Q: What is the target, and where does the binder sit?

A: It is a cupin domain-containing protein from a Candidatus Bathyarchaeota archaeon. The site combines loops, strands and a short helical stretch, offering aromatic, aliphatic and charged side chains.

Q: Here is the target: MGENGLKPFLVDVSRIVERRSPPPLSGRYVKIILDASERKIPLNLLIFRYEQHQEGPWHKHEESAEIYFTLRGVGTVKFDEVEYEVKPMSVLYIPPNTMHQPCNYRDDDWIFIAIFVPPINLNEVKKWKIETYEGSNDQ

And the starting binder, an 85-residue miniprotein: RRRRRFRADDDDDDDDDDLEELERMAPGGSYFIVEYLNDRGRPKVYVLDSAREALRTYKKARRRGMRNVELIIVPPGENLEALLN

Backbone model:
Amino acid sequence: MGENGLKPFLVDVSRIVERRSPPPLSGRYVKIILDASERKIPLNLLIFRYEQHQEGPWHKHEESAEIYFTLRGVGTVKFDEVEYEVKPMSVLYIPPNTMHQPCNYRDDDWIFIAIFVPPINLNEVKKWKIETYEGSNDQ
Amino acid sequence: RRRRRFRADDDDDDDDDDLEELERMAPGGSYFIVEYLNDRGRPKVYVLDSAREALRTYKKARRRGMRNVELIIVPPGENLEALLN
Repeated sequence: MGENGLKPFLVDVSRIVERRSPPPLSGRYVKIILDASERKIPLNLLIFRYEQHQEGPWHKHEESAEIYFTLRGVGTVKFDEVEYEVKPMSVLYIPPNTMHQPCNYRDDDWIFIAIFVPPINLNEVKKWKIETYEGSNDQ
Repeated sequence: RRRRRFRADDDDDDDDDDLEELERMAPGGSYFIVEYLNDRGRPKVYVLDSAREALRTYKKARRRGMRNVELIIVPPGENLEALLN
């Protein structure tokens, strides 16, 4: 059964809140842009921001491919035998069941789109702390 | 959340005994998280689906003198996708 009844839609990313990762890797922020469970679509799309010097976990997604599209800054994505420096306008494809570690070794933010195909379960990501502005700073 | 922590408290250097104990503690389908602080104080996080690899990573970190070395067994059914990228 396909995605019956789904119509085209537009998302304004600037209106989506960031959520901050819990410790120990708490310099990671995410915006949930497309959530397959809410829209019955075949993928998830997230935007991550890694603060300067922030490393991600060494991990894999068993059944989902992951695609990074770097928007700003420069990341380093490590694999078993190779690593890639990913700069703005670069696309990195990560096959399912592939160990990897995203890292930001630069002195500025690394901002990238991450796409998961098929989608992953975002319930735990939705529990990350929402970074709400409460009258003191632009975030 | 019924996560368990593994500790190598045996003076025996036999890794096969430690692996058997770790496998006994971990139901099929478990994940393993190895965490530590490296010699520069940076947190390192490994999310692994192999007891053997987790034990190897854990023991390597301990032999190198890393601080706060933990091996955590996460039973099946817990959603680990919160450790994205």

How do they meet?

A: The binder's third strand pairs with the backbone of target W58, while its C-terminal tail reaches target F48, F116 and V125. All structures and binding effects here are computed, not measured, and may be mistaken. Each step makes substitutions in the binder and is compared with the parent, the best design so far.

Q: Characterise the effect of Y31H on binding.

A: Favourable: predicted binding improves. The tyrosine, on the binder's second strand, only grazes target E62, whereas histidine hydrogen-bonds to it. The shorter ring probably places a donor better for that carboxylate. Y31H is carried forward.

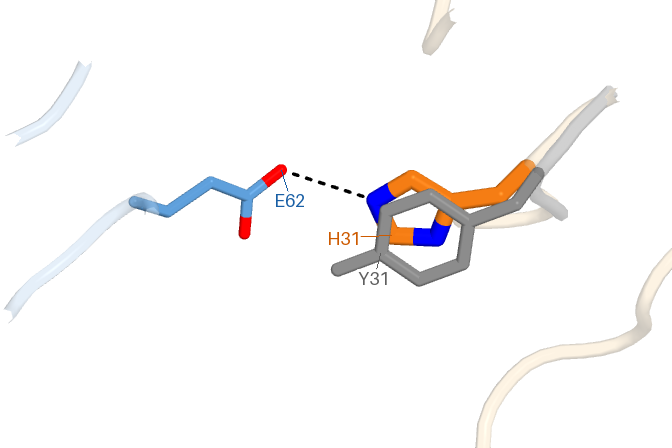
Y31H beside target E62, with the old side chain gray, the new one orange and target residues blue. Only one of the repeated predictions is pictured each time, with dashes for its possible hydrogen bonds; the description keeps to bonds found in a majority of the models.

Q: Does A82P+L83F push affinity up or down?

A: Neither, by prediction, so the parent stays. In the tail, proline trades a backbone hydrogen bond to target W128 for packing on E124. Phenylalanine gives up one to target R28 and settles among hydrophobic residues, including F48, F116 and V125. Binder L84 loses target F48 and V125, so gains and losses may cancel.

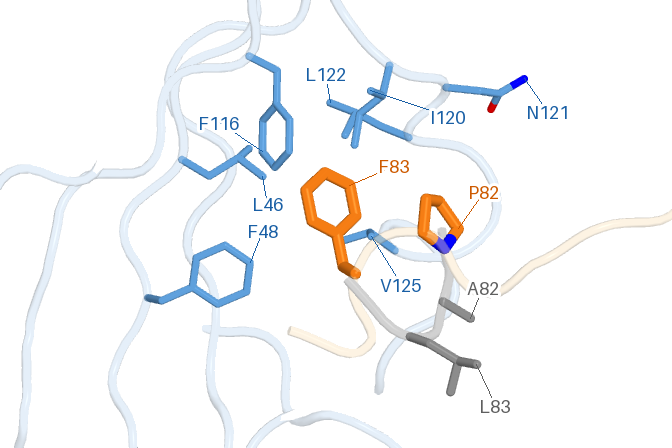
A82P+L83F with target residues including F48, F116, I120 and V125.

Q: Would V45A+N85D hold the target more firmly?

A: No, less firmly in the model. Alanine keeps the strand pairing but loses valine's packing on target L25 and P57. The terminal aspartate loses all of asparagine's contacts, including hydrogen bonds to target Y50 and E66, perhaps because E66 repels it. Either substitution could be responsible.

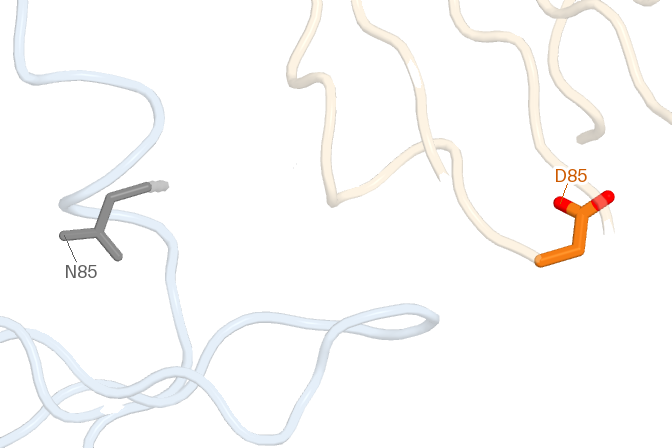
N85D, with the old binder laid onto the new pose and no target residue close enough to draw.

Q: How does L48G rank against the parent?

A: Far below it, with no reliable pose predicted. This third-strand leucine only brushes target W58 and M99, too little to explain the drop. Glycine may loosen the strand or the binder's fold.

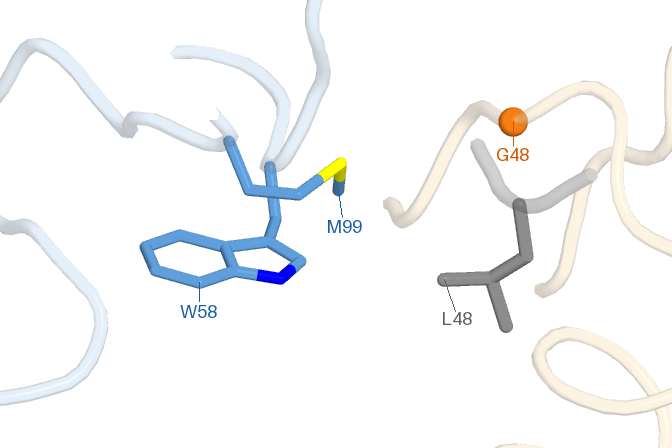
L48G near target W58 and M99.

Q: What is the effect of K44G+L84F?

A: Unfavourable: predicted binding suffers. Glycine removes a salt bridge with target E55. Phenylalanine finds no lasting contact, whereas leucine bonds through its backbone to target R28 and packs on F48, F116, I120 and V125. Binder H31 also loses its hydrogen bond. New contacts elsewhere apparently fail to compensate, and the substitutions' effects cannot be separated.

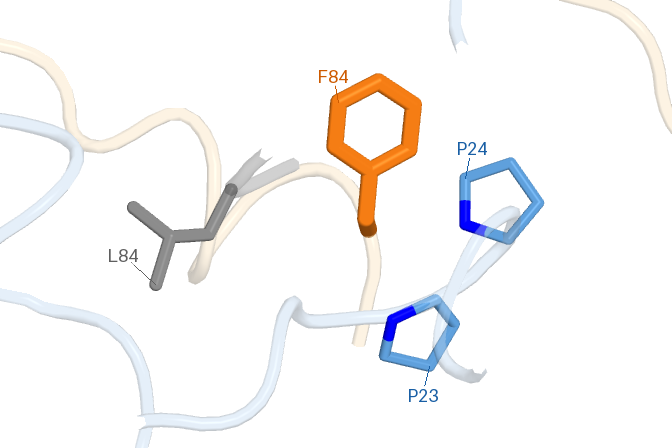
L84F near target P23 and P24, with the old binder laid onto the new pose.

Q: Which way does P43L move affinity?

A: Sharply down in the prediction, leaving no convincing pose. The third-strand proline rests against target P24 and L25. Leucine is also hydrophobic, so proline's compact ring and restrained backbone are probably what matter.

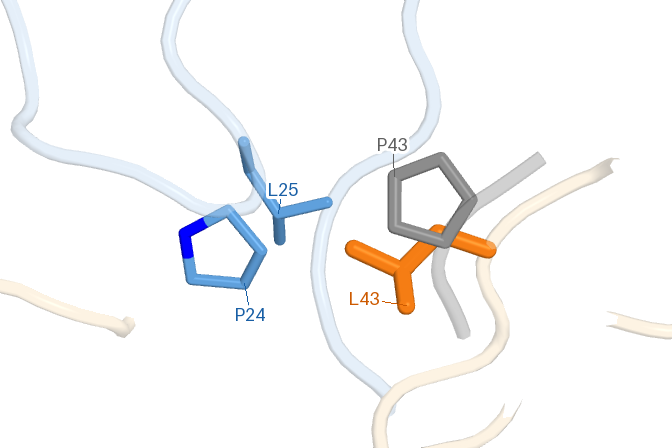
P43L beside target P24 and L25.

Q: With E35A+A82F, would the grip be firmer?

A: No, it is predicted to weaken. Alanine loses the second-strand glutamate's faint touch on target P24. Phenylalanine loses the backbone hydrogen bond to target W128 and finds no replacement. Its ring may be too bulky, though either change could contribute.

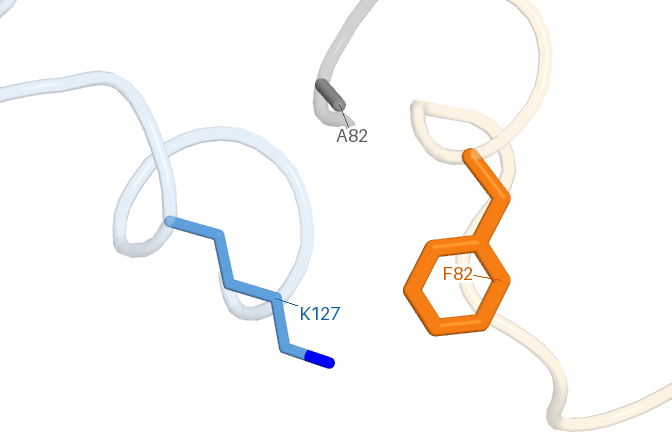
A82F near target K127, with the old binder laid onto the new pose.

Q: Where does L48R rank?

A: Far below the parent, again without a dependable predicted pose. Arginine puts a long, charged chain where leucine skims target W58 and M99. Together with the glycine result, this suggests a need for hydrophobic bulk, perhaps within the binder itself.

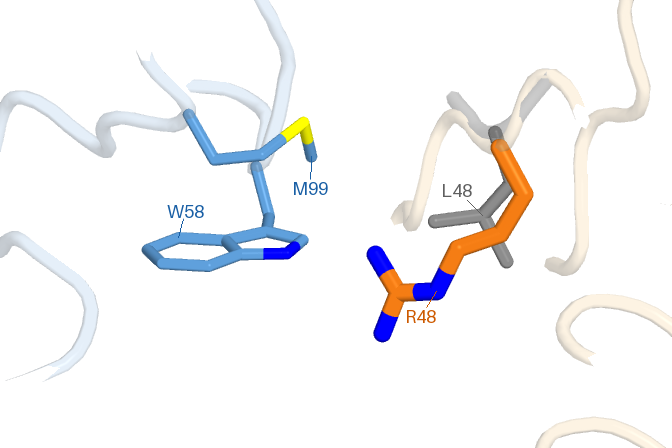
L48R near target W58 and M99, with the variant laid onto the earlier design's pose.

Q: Characterise E35F+R42Q.

A: Unfavourable for predicted binding. Phenylalanine packs against target P24, which glutamate scarcely reaches, but glutamine loses arginine's hydrogen bond to the backbone of target H53. The pose moves, and binder L84 loses target R28, F48 and V125. The added packing seems not to cover those losses.

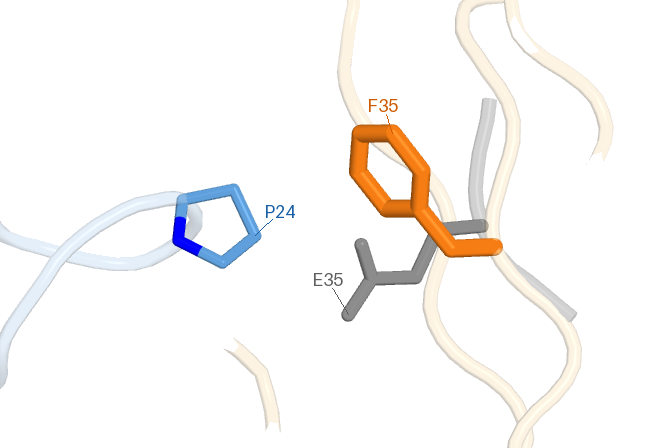
E35F beside target P24.

Q: Does E35S send affinity up or down?

A: Down, in the model. Serine loses only a marginal contact with target P24, but the tail changes too. Binder A82 gains packing on target E124, while L84 leaves target F48 and V125, and N85 loses a hydrogen bond to target Y50. The effect may be indirect.

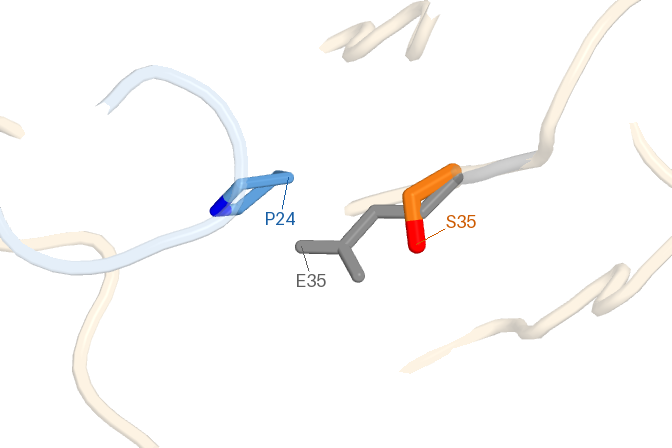
E35S beside target P24.

Q: Would L84Q hold on more tightly?

A: No, a looser hold is expected. The side chain leaves the hydrophobic patch around target F48 and F116 to lie against H59 and H61, hydrogen-bonding to the latter. Binder N85 also loses a hydrogen bond to target Y50. The neutral amide apparently recovers too little.

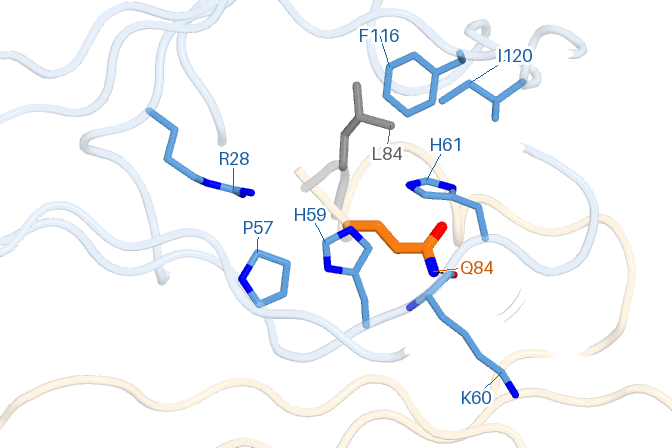
L84Q with target residues including H59, H61, F116 and I120.

Q: How does V45I+L83M compare with the parent?

A: It ranks lower in predicted binding. Isoleucine keeps valine's contacts and adds target P24, while methionine moves a backbone hydrogen bond from target R28 to H59. These contacts do not clearly explain the decline.

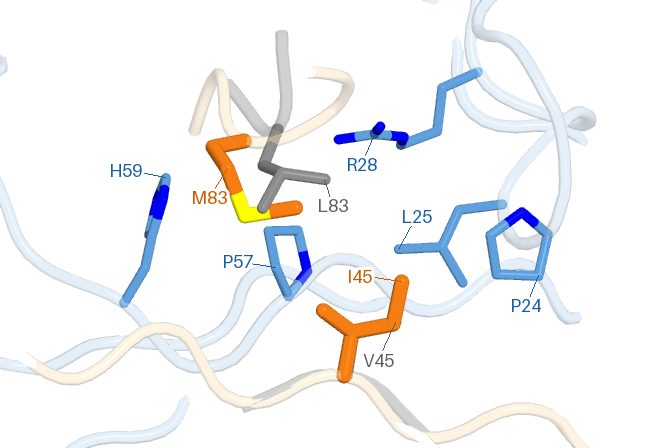
V45I+L83M with target P24, L25, R28, P57 and H59.

Q: What does L84K do to binding?

A: It improves the prediction. Like glutamine, lysine leaves the hydrophobic patch for target H59 and H61, but it also hydrogen-bonds to the backbone of K60 and forms a salt bridge with E62. Reach and positive charge plausibly make the difference. Binder N79 and A82 gain packing, although N85 loses some hydrogen bonding. L84K joins Y31H in the parent.

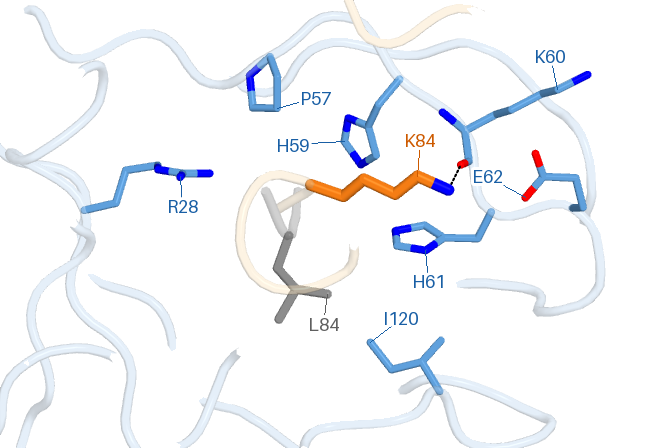
L84K with target residues including H59, K60, H61 and E62.

Q: Is affinity higher or lower with A82G+N85L?

A: About the same in the model, so the parent stands. Glycine loses alanine's packing on target E124 and backbone bond to W128. Leucine keeps asparagine's contacts with target F48 and Y50 and adds R28, F116, V125 and W128. Binder V47, N79 and L83 lose contacts, possibly offsetting that gain.

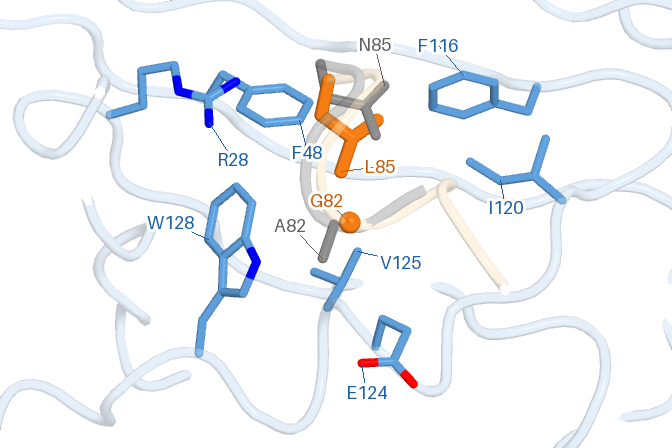
A82G+N85L with target residues including R28, F48, F116, V125 and W128.

Q: Would E35Q+A82G give a firmer hold?

A: Yes, firmer by prediction, and both substitutions are carried forward. Glutamine grazes target P24 just as glutamate does. Glycine keeps the backbone bond to target W128 but gives up packing on E124. The contacts do not explain the gain. Removing a charge or freeing the tail's backbone could help, but neither is tested alone.

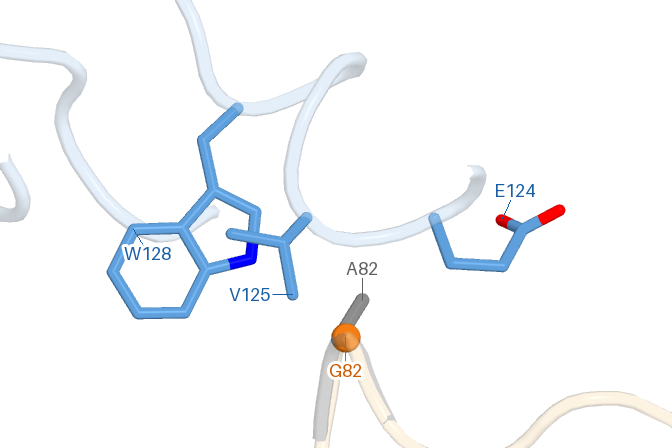
A82G beside target E124, V125 and W128.

Q: How does L48A rank against this parent?

A: Far lower in the prediction. Leucine's slight contact with target W58 and M99 disappears, although binder Y46 now reaches M99. With glycine, arginine and alanine all faring badly, leucine probably supports the binder's structure around the pairing strand.

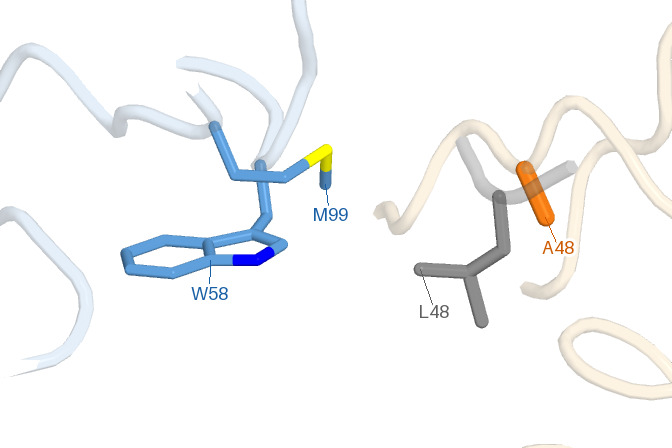
L48A near target W58 and M99.

Q: Characterise the effect of G82K.

A: Strongly unfavourable for predicted binding. Lysine packs on target E124, but the backbone bond to W128 goes, as does binder K84's backbone bond to target H59. A long side chain may stop the tail from seating properly.

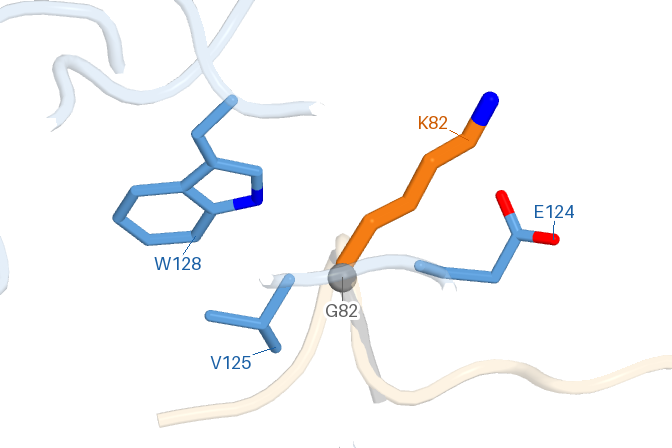
G82K beside target E124, V125 and W128.

Q: Does G82L raise or lower affinity?

A: It lowers predicted affinity greatly. Leucine exchanges the bond to target W128 for packing on P24 and a backbone bond to R28. The pose changes, and binder N79 lets go of target N121. Since lysine also fares badly, bulk seems a likelier problem than charge.

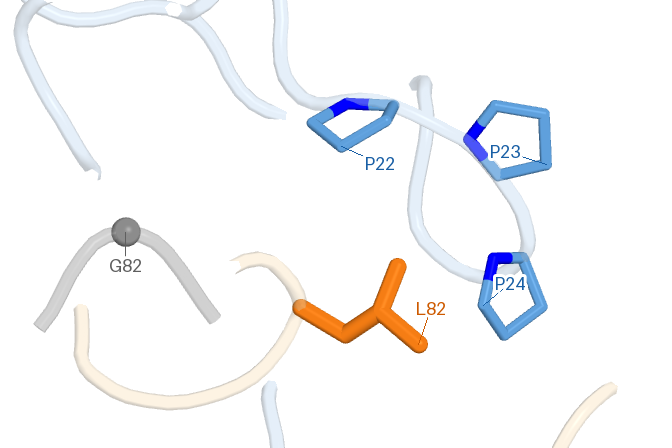
G82L near target P22, P23 and P24, with the old binder laid onto the new pose.

Q: Would E81P+G82S hold more firmly?

A: No, far less firmly in the model. Proline loses glutamate's hydrogen bond to target H61 and packing on I120, and serine loses the bond to target W128. The binder repositions, gaining some strand packing but losing contacts at its H31, R42 and P43. Proline may distort the tail, so serine's share is unknown.

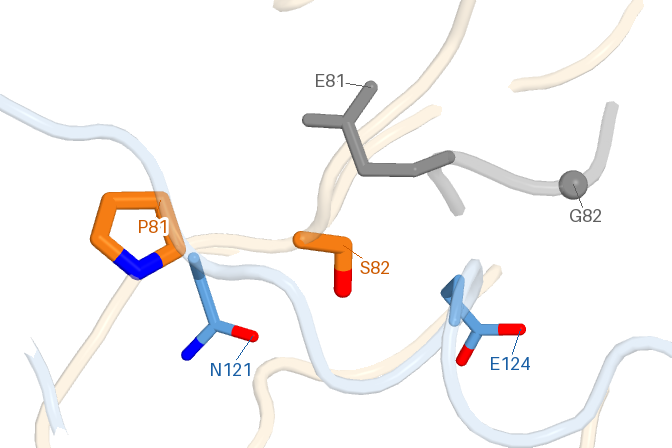
E81P+G82S near target N121 and E124, with the old binder laid onto the new pose.

Q: Which design is best overall?

A: The one with Y31H+E35Q+A82G+L84K, predicted to bind far better than the start, with a confidently modelled interface: RRRRRFRADDDDDDDDDDLEELERMAPGGSHFIVQYLNDRGRPKVYVLDSAREALRTYKKARRRGMRNVELIIVPPGENLEGLKN

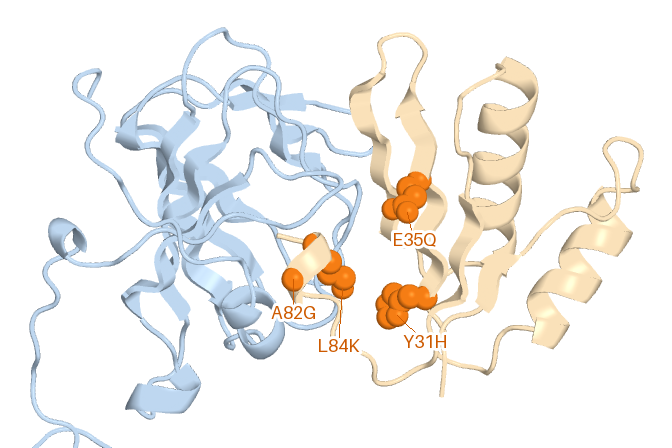
The final complex, with the target pale blue, the binder pale orange and side chains that differ from the start as orange spheres.

Q: What does this target want from a binder?

A: The predictions favour a strand that pairs with target W58 through binder V45 and V47. Around it, they keep rigid P43 against target P24 and L25, positive R42 and K44 towards target H53 and E55, and acidic D49 opposite target K60. Binder L48 appears to need its hydrophobic bulk despite little direct contact.

Target E62 favours a hydrogen-bonding histidine at binder position 31 and a positive lysine at 84. In the tail, polar N79 and E81 engage target N121 and H61, while the backbone bonds to target W128, R28 and Y50. The best design pairs glycine at binder position 82 with glutamine at 35.

The predictions argue against replacing binder P43 or L48, and against lysine or leucine at 82, serine at 35 and glutamine at 84. Extra hydrophobic packing brings no predicted gain in the variants where it displaces existing contacts.